Researcher: The target is the ribosome maturation factor RimM from Actinomycetota, or possibly one domain of it: MDLVVGRVVKAHGITGEVVVEVRTDDPDSRFAPGVRLRGRPGRGDGPEREFVVESSRPHSGRLLVRLAGIEDRTAAEALRGILFVIDSADLPPIEDPDEFYDHQLEGLRVRTVDGREVGTVSEVLHTAAGELLAVRAGEREVLVPFVREIVPTVSLKERTIEIDPPDGLLELG

The starting minibinder is: KRLKVFYLFFQLFLKNFSLFRRYFSIEIKRTRNGDGREVIKIYFRDKERGIDAFPFPLPLPPRGPDSRVKRHVAQPEEEEQ

Modelled complex:
């Protein structure tokens, strides 16, 4: 699936740098030198372009990005509104068996360890105190702490999650 | 400050959930504050005494599409503080 990691806001200076609004949680990796990015027009269905990052640096809460072959202000200004996109399949593999990309968990079917169907993961919620899975069960929502005692099984292959919920978790108050 | 103490307590609760589930039932809800922002509220009920803990609102900051999430393991040595 396509993930938007940034948007070109404007040219910066006269040597081809662009100001990029950051839309990724990991700009250091997504805009590292040598990274290949697809650029999609912000409006309409124009053709995608490919870019290679030469450098990036922080700038007032955004990034200054230098792209291969973009060497003057005229070329940089032509990129205004471009959305930088990556394919989720091209993200680095996660080697930790307890770590996932949020999008890998979204859409997984959730059931209890005793086989009761609960619903489907709609969202991963990130709080200062930990992460929760939002599970849609019809018109209801169940929030499940993402901890091994409550979520003993995650199978990306079977597209399923098993939970062992404490009392009260699946019952609305 | 009270917020920092409650935050630390909740993190310890999540890391030690297997112990706490024996004594408490838990309810977790997504709601909106008076300013329209979404928050998570967590309620604890003492199974023997029937006493509820007060809700502890946790803000939900925006996330990028490539966000990563880790399932916490009950290994207190990693989260000793």

How does it sit?

Modeller: The binder's helix rests against target A129, I150 and P166, while its strand residues I28 and I40 cover a hydrophobic patch around target L132. A long binder loop passes target T24 and D25, then becomes a strand that pairs with the backbone around target F100. All structures and binding outcomes here come from computation, not measurement. Each design edits the best binder so far, called the parent.

Researcher: Does I26S/K47A/R71M favour binding or disfavour it?

Modeller: Disfavours it, the predictions say. Strand residue 26 loses its packing on target P166 and its backbone pairing, and loop residue 47 loses its salt bridge to target D167. In another loop, M71 still packs but gives up the salt bridge to target D98 and hydrogen bonds to the V151 and P152 backbone. Any of these could contribute.

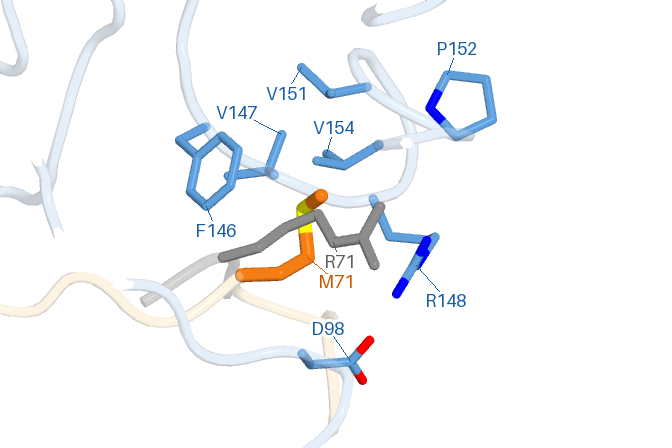
R71M beside target D98, F146 and V151, with the old side chain gray, the new one orange and target residues blue. These views use one predicted model apiece and draw its polar contacts as dashes; the text follows the consensus of the predictions, so the two can differ.

Researcher: Should S25T/L58E/D66K be avoided?

Modeller: Yes, predicted binding drops sharply, and no reliable pose emerges. The parent's loop residue D66 hydrogen-bonds to target T24 and forms a salt bridge with target R30, which might repel lysine. The strand edits alter residues that rested on target D167, T127 and A129, so the cause is unresolved.

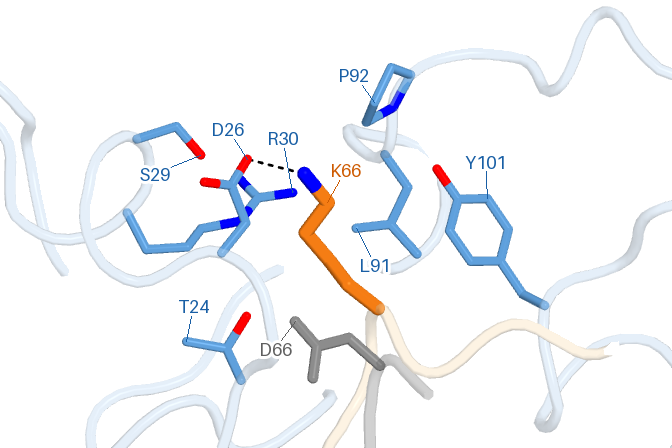
D66K with target T24, R30 and L91.

Researcher: How does binding shift, if at all, with R21L/I28L/K70R?

Modeller: It is predicted to shift downward. On the helix, L21 still touches target P166 but cannot keep arginine's salt bridge to D164 or its hydrogen bonds to the target backbone. L28 loses target L132. Strand residue R70 keeps the salt bridge to target D96 and adds E99, making it a less obvious suspect.

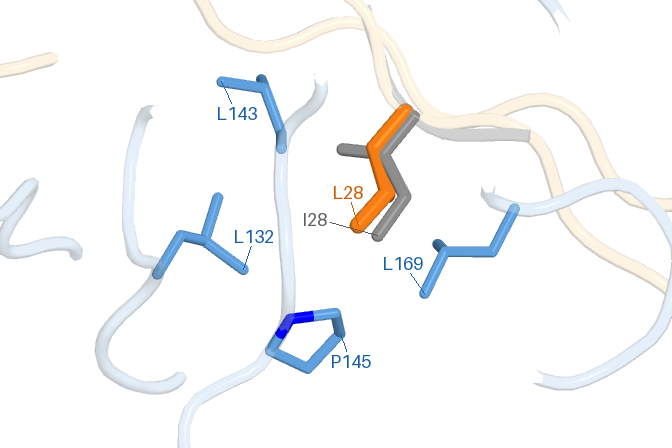
I28L among target L132, L143, P145 and L169.

Researcher: Would one anticipate Y7F/E27N/R63K to bind less well than the parent?

Modeller: No, comparable binding is anticipated. Helix residue 7 loses its hydroxyl and its hydrogen bond to target A128, while strand residue N27 finds new backbone partners around target L169. In the loop, K63 trades target D25 for D102 and E106, staying positive among acidic neighbours. The parent stays.

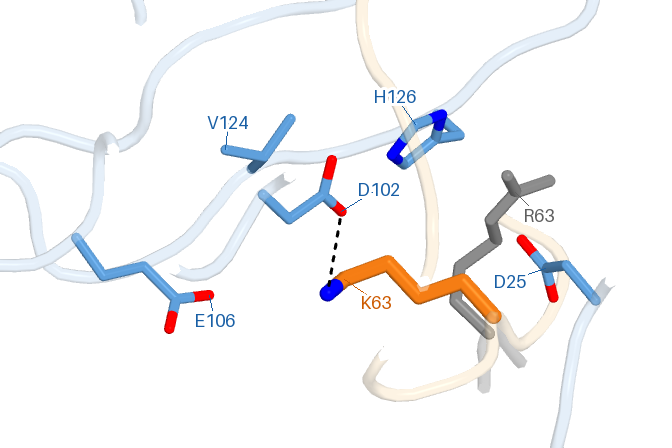
R63K with target D25, D102, E106 and H126.

Researcher: I need a binder at least as good as the parent. Does R30K/L60P/V73L clear that bar?

Modeller: No, it is predicted to fall far short, with no dependable placement. The parent's strand residue R30 bridges target E123 and E141, and both it and loop residue L60 lie on target L125. Lysine may span the acids poorly, and proline may distort the loop. Binder V73, which touched target R148, changes too.

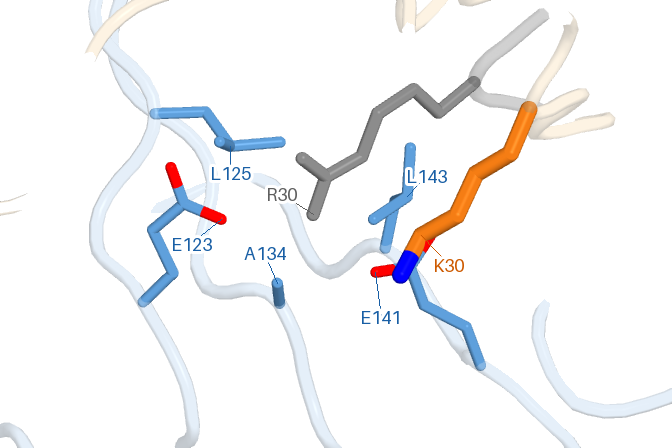
R30K, laid onto the earlier design's pose, with target E123, L125 and E141.

Researcher: Does Y7R/S67A/V73S favour binding or disfavour it?

Modeller: It favours predicted binding and becomes the parent. In the loops, S73 gains a hydrogen bond to target E149, while A67 gives up one to D25 but keeps its backbone pairing with D102. R7 still touches target A129, and the helix adjusts, bringing binder F10 onto target L132 and binder L14 onto I150. No single edit can be credited.

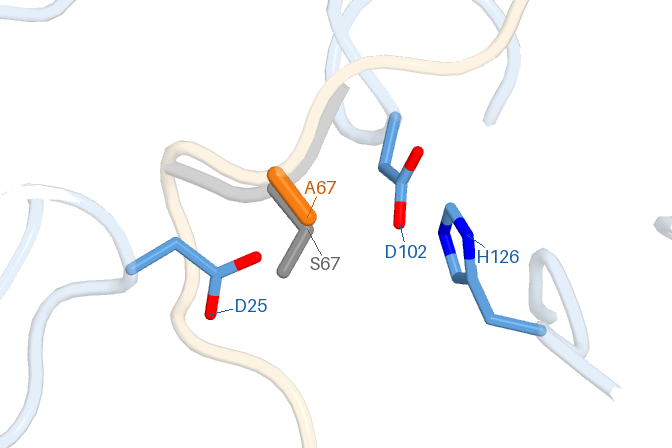
S67A with target D25, D102 and H126.

Researcher: Should R21F/R63E/K70P be avoided?

Modeller: Yes, expected binding drops steeply, and the pose is uncertain. All three remove positive charges near acidic parts of the target. The parent's R63 forms a salt bridge with target D25, its K70 does so with D96, and its R21 now hydrogen-bonds to the D167 backbone. Proline could also disturb the strand.

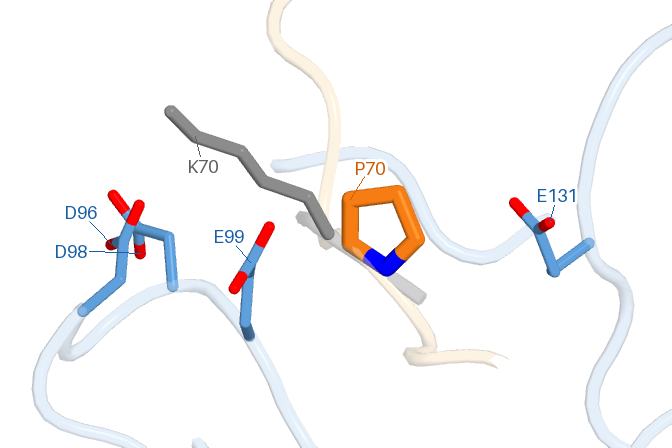
K70P with target D96, D98 and E99.

Researcher: Can you tell me how binding shifts with F17I/R63N/D66W?

Modeller: Downward, as modelled. Helix residue 17 leaves target P166, L169 and L172 for E149 and I150. N63 loses target D25 and H126. Bulky W66 settles on target L3, V5 and I86, apparently a poor exchange for aspartate's polar contacts around T24.

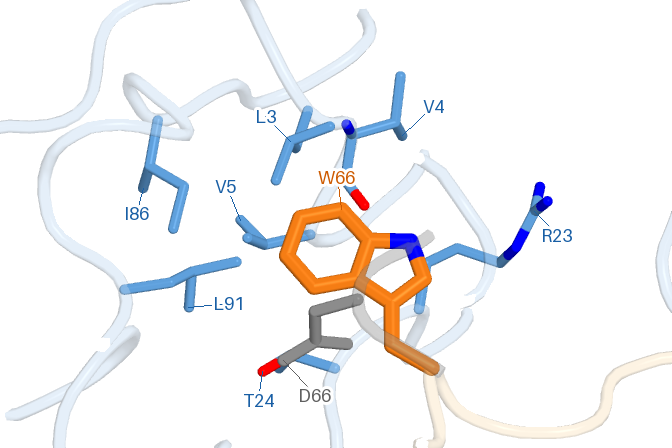
D66W with target L3, V5, T24 and I86.

Researcher: Would one anticipate weaker binding from F10N/P61M/D66E?

Modeller: No, it is expected to be comparable, and the parent stays. E66 keeps the hydrogen bonds to target T24 and D25, though not the salt bridge to target R30. Helix residue N10 loses target L132 and P145. Loop residue M61, with a backbone NH that proline lacks, pairs with target H126, perhaps compensating.

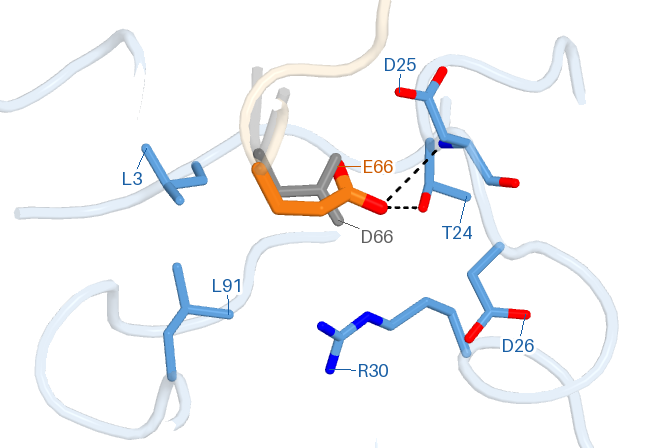
D66E with target T24, D25, R30 and L91.

Researcher: Does F6N/R21K/L60D at least match the parent?

Modeller: No, its predicted binding falls short. D60 bonds to the backbone of target H126 but loses leucine's packing on L125 to T127, a surface that probably prefers a nonpolar partner. K21 holds no lasting contact despite keeping the charge. Helix residue 6 only grazes target A129 either way.

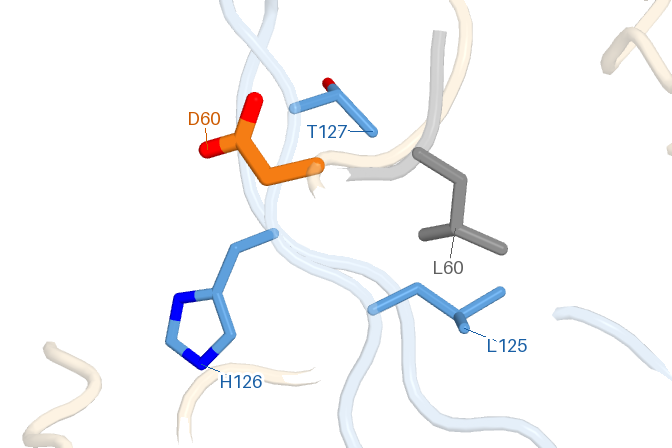
L60D with target L125, H126 and T127.

Researcher: Does I40L/D66S/A67N favour binding or disfavour it?

Modeller: It strongly disfavours predicted binding. Short, uncharged S66 merely brushes target T24, D25 and L91, which aspartate held. L40 swaps target L132 for L125, and N67 retains the backbone pairing with target D102. The loosened loop is a plausible cause.

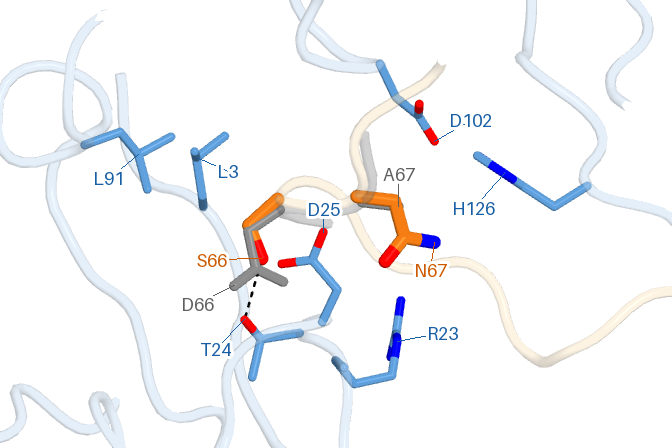
D66S/A67N with target T24, D25, L91 and D102.

Researcher: Should S18D/P61E/R71N be avoided?

Modeller: No, it boosts predicted binding and becomes the parent. N71 loses the salt bridge to target D98 but hydrogen-bonds to the backbone of V147, R148 and V151. A neutral amide may suit this pocket beside a target arginine, offering bonds that methionine could not. E61 adds backbone pairing with target H126, so credit may be shared. Helix residue D18 hardly reaches target D167.

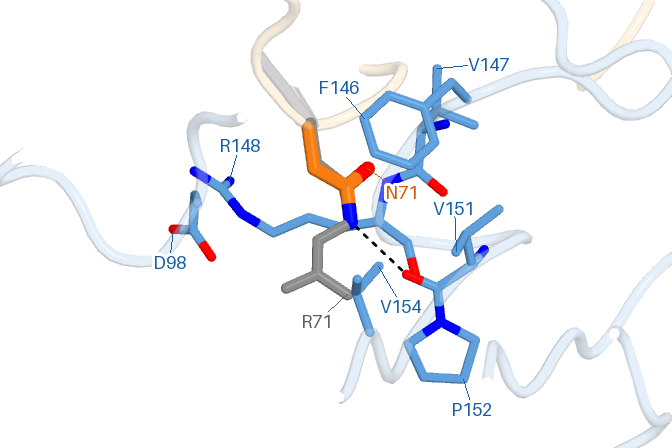
R71N with target D98, V147, R148 and V151.

Researcher: How does binding shift, if at all, with F13Y/P65G/D66H?

Modeller: Far downward, in the prediction. H66 only rests against target T24, without aspartate's hydrogen bonds. G65 bonds to the backbone of target R23 but loses proline's packing on L3, and may make the loop floppier. Helix residue Y13 gains target P166 and D167, while binder F10 slips off target A129 and L132.

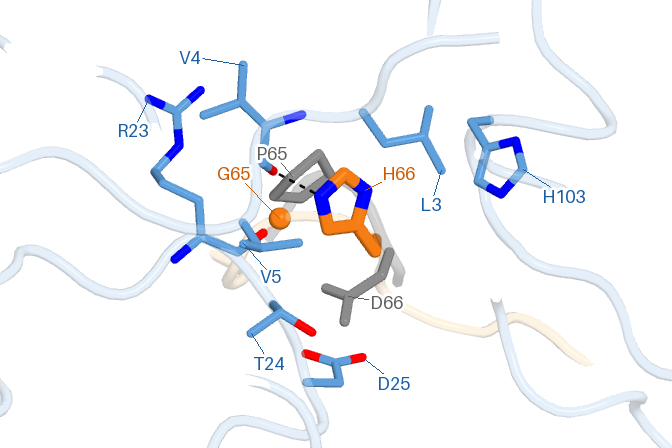
P65G/D66H with target L3, R23, T24 and D25.

Researcher: Would one anticipate R21L/S25D/L58M to bind less well than the parent?

Modeller: Yes, weaker binding is anticipated. L21 touches target P166 but cannot donate arginine's hydrogen bond to the D167 backbone. M58 keeps target T127 and adds A129, while binder residue 25 has no stable contact before or after. Binder F6 and F10 also lose packing, suggesting a displaced helix.

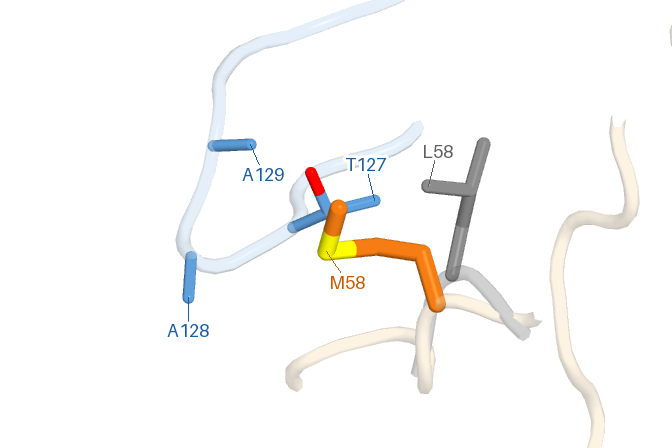
L58M with target T127, A128 and A129.

Researcher: Does F10M/F17M/E61I clear the bar set by the parent?

Modeller: No, it is expected to fall short. M10 loses target A129, L132 and P145, and M17 keeps only P166. I61 preserves the pairing with target H126. Since an earlier design tolerates losing F10, the ring at 17 is the likelier loss.

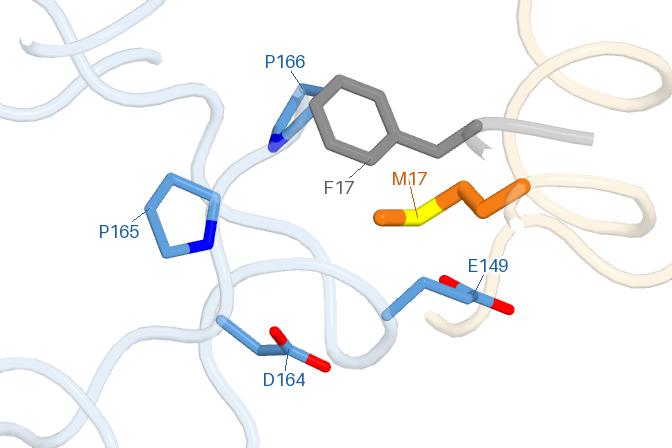
F17M, with the old binder laid onto the new pose, beside target P165 and P166.

Researcher: Does F6H/E61M/G64W favour binding or disfavour it?

Modeller: Neither, it seems from the predictions, so the parent stays. H6 still lies on target A128 and A129, and M61 keeps the H126 backbone pairing. Loop residue W64 replaces a backbone hydrogen bond to target D25 with packing along V22 to D25, without evident net benefit.

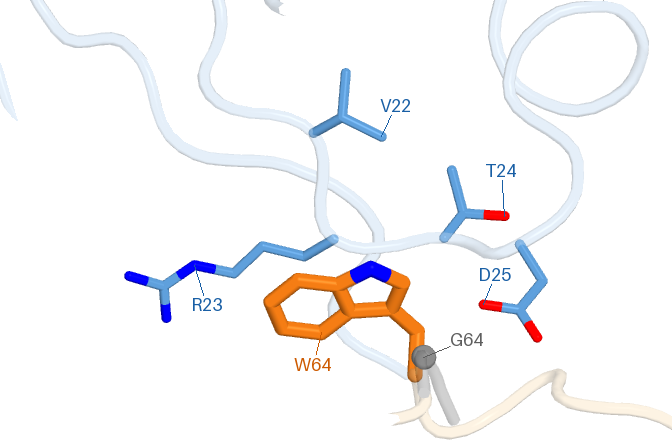
G64W with target V22, R23, T24 and D25.

Researcher: Should I26L/I28L/A67V be avoided?

Modeller: Yes, modelled binding drops. Both leucines leave target L172, with L26 moving to P166 and L169, and L28 to L132 and P145 while keeping L143. V67 touches target D25 but loses the backbone pairing with D102, perhaps through crowding. With contacts both gained and lost, the cause is unclear.

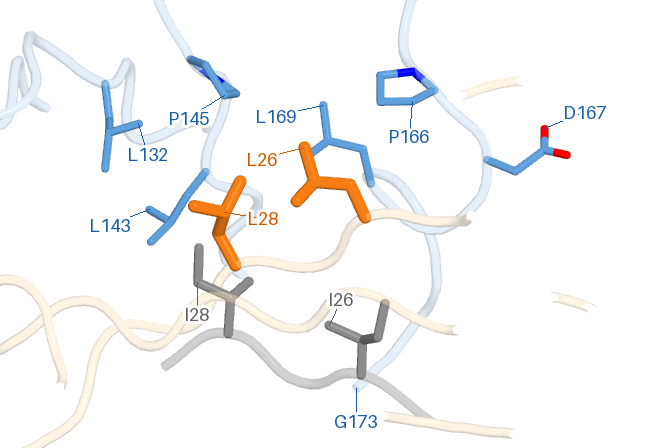
I26L/I28L with target L132, L143, P145, P166 and L169.

Researcher: Can you tell me how binding shifts with R21H/D66S/A74V?

Modeller: It is predicted to shift far downward. S66 keeps a hydrogen bond to target T24 but loses its bonds to target D25 and R30. H21 touches target D167 without arginine's hydrogen bond. Loop residue V74 preserves alanine's contacts and adds packing on target E149, so the other edits look more responsible.

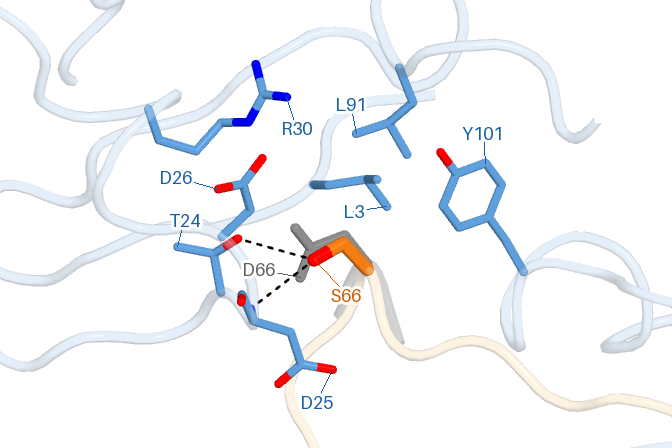
D66S with target T24, D25, R30 and L91.

Researcher: Which design is best overall?

Modeller: The one combining Y7R/S67A/V73S with S18D/P61E/R71N. It is predicted to bind far better than the start, with a confidently modelled interface: KRLKVFRLFFQLFLKNFDLFRRYFSIEIKRTRNGDGREVIKIYFRDKERGIDAFPFPLPLEPRGPDARVKNHSAQPEEEEQ

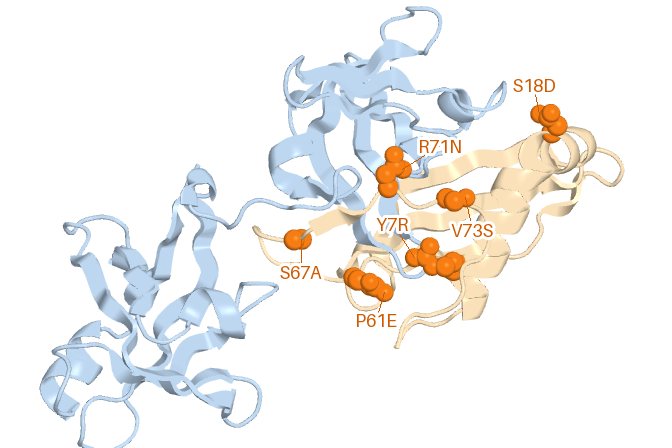
The final complex, with the target pale blue, the binder pale orange and side chains that differ from the start as orange spheres.

Researcher: What does this target want from a binder?

Modeller: Edits came in groups, so individual preferences are inferences. The predictions favour hydrophobic binder residues over the target's L125, L132, L143 and L172 surface, notably F17, I26, I28, I40 and L60. They favour arginine at binder 21, for hydrogen bonding near target D167, and at binder 30, between target E123 and E141.

Along the binder's long loop and the strand that follows, they favour a backbone NH at 61, a positive side chain at 63, aspartate or glutamate at 66 and a small residue at 67. Binder R68 and K70 meet target acids, V69 packs on target F100 and F146, and small polar N71 and S73 hydrogen-bond to the target around R148.

They argue against removing the acid at 66, replacing R21 or F17, or putting proline at 60 or 70. Even swapping isoleucine for leucine appears only in designs with weaker predicted binding.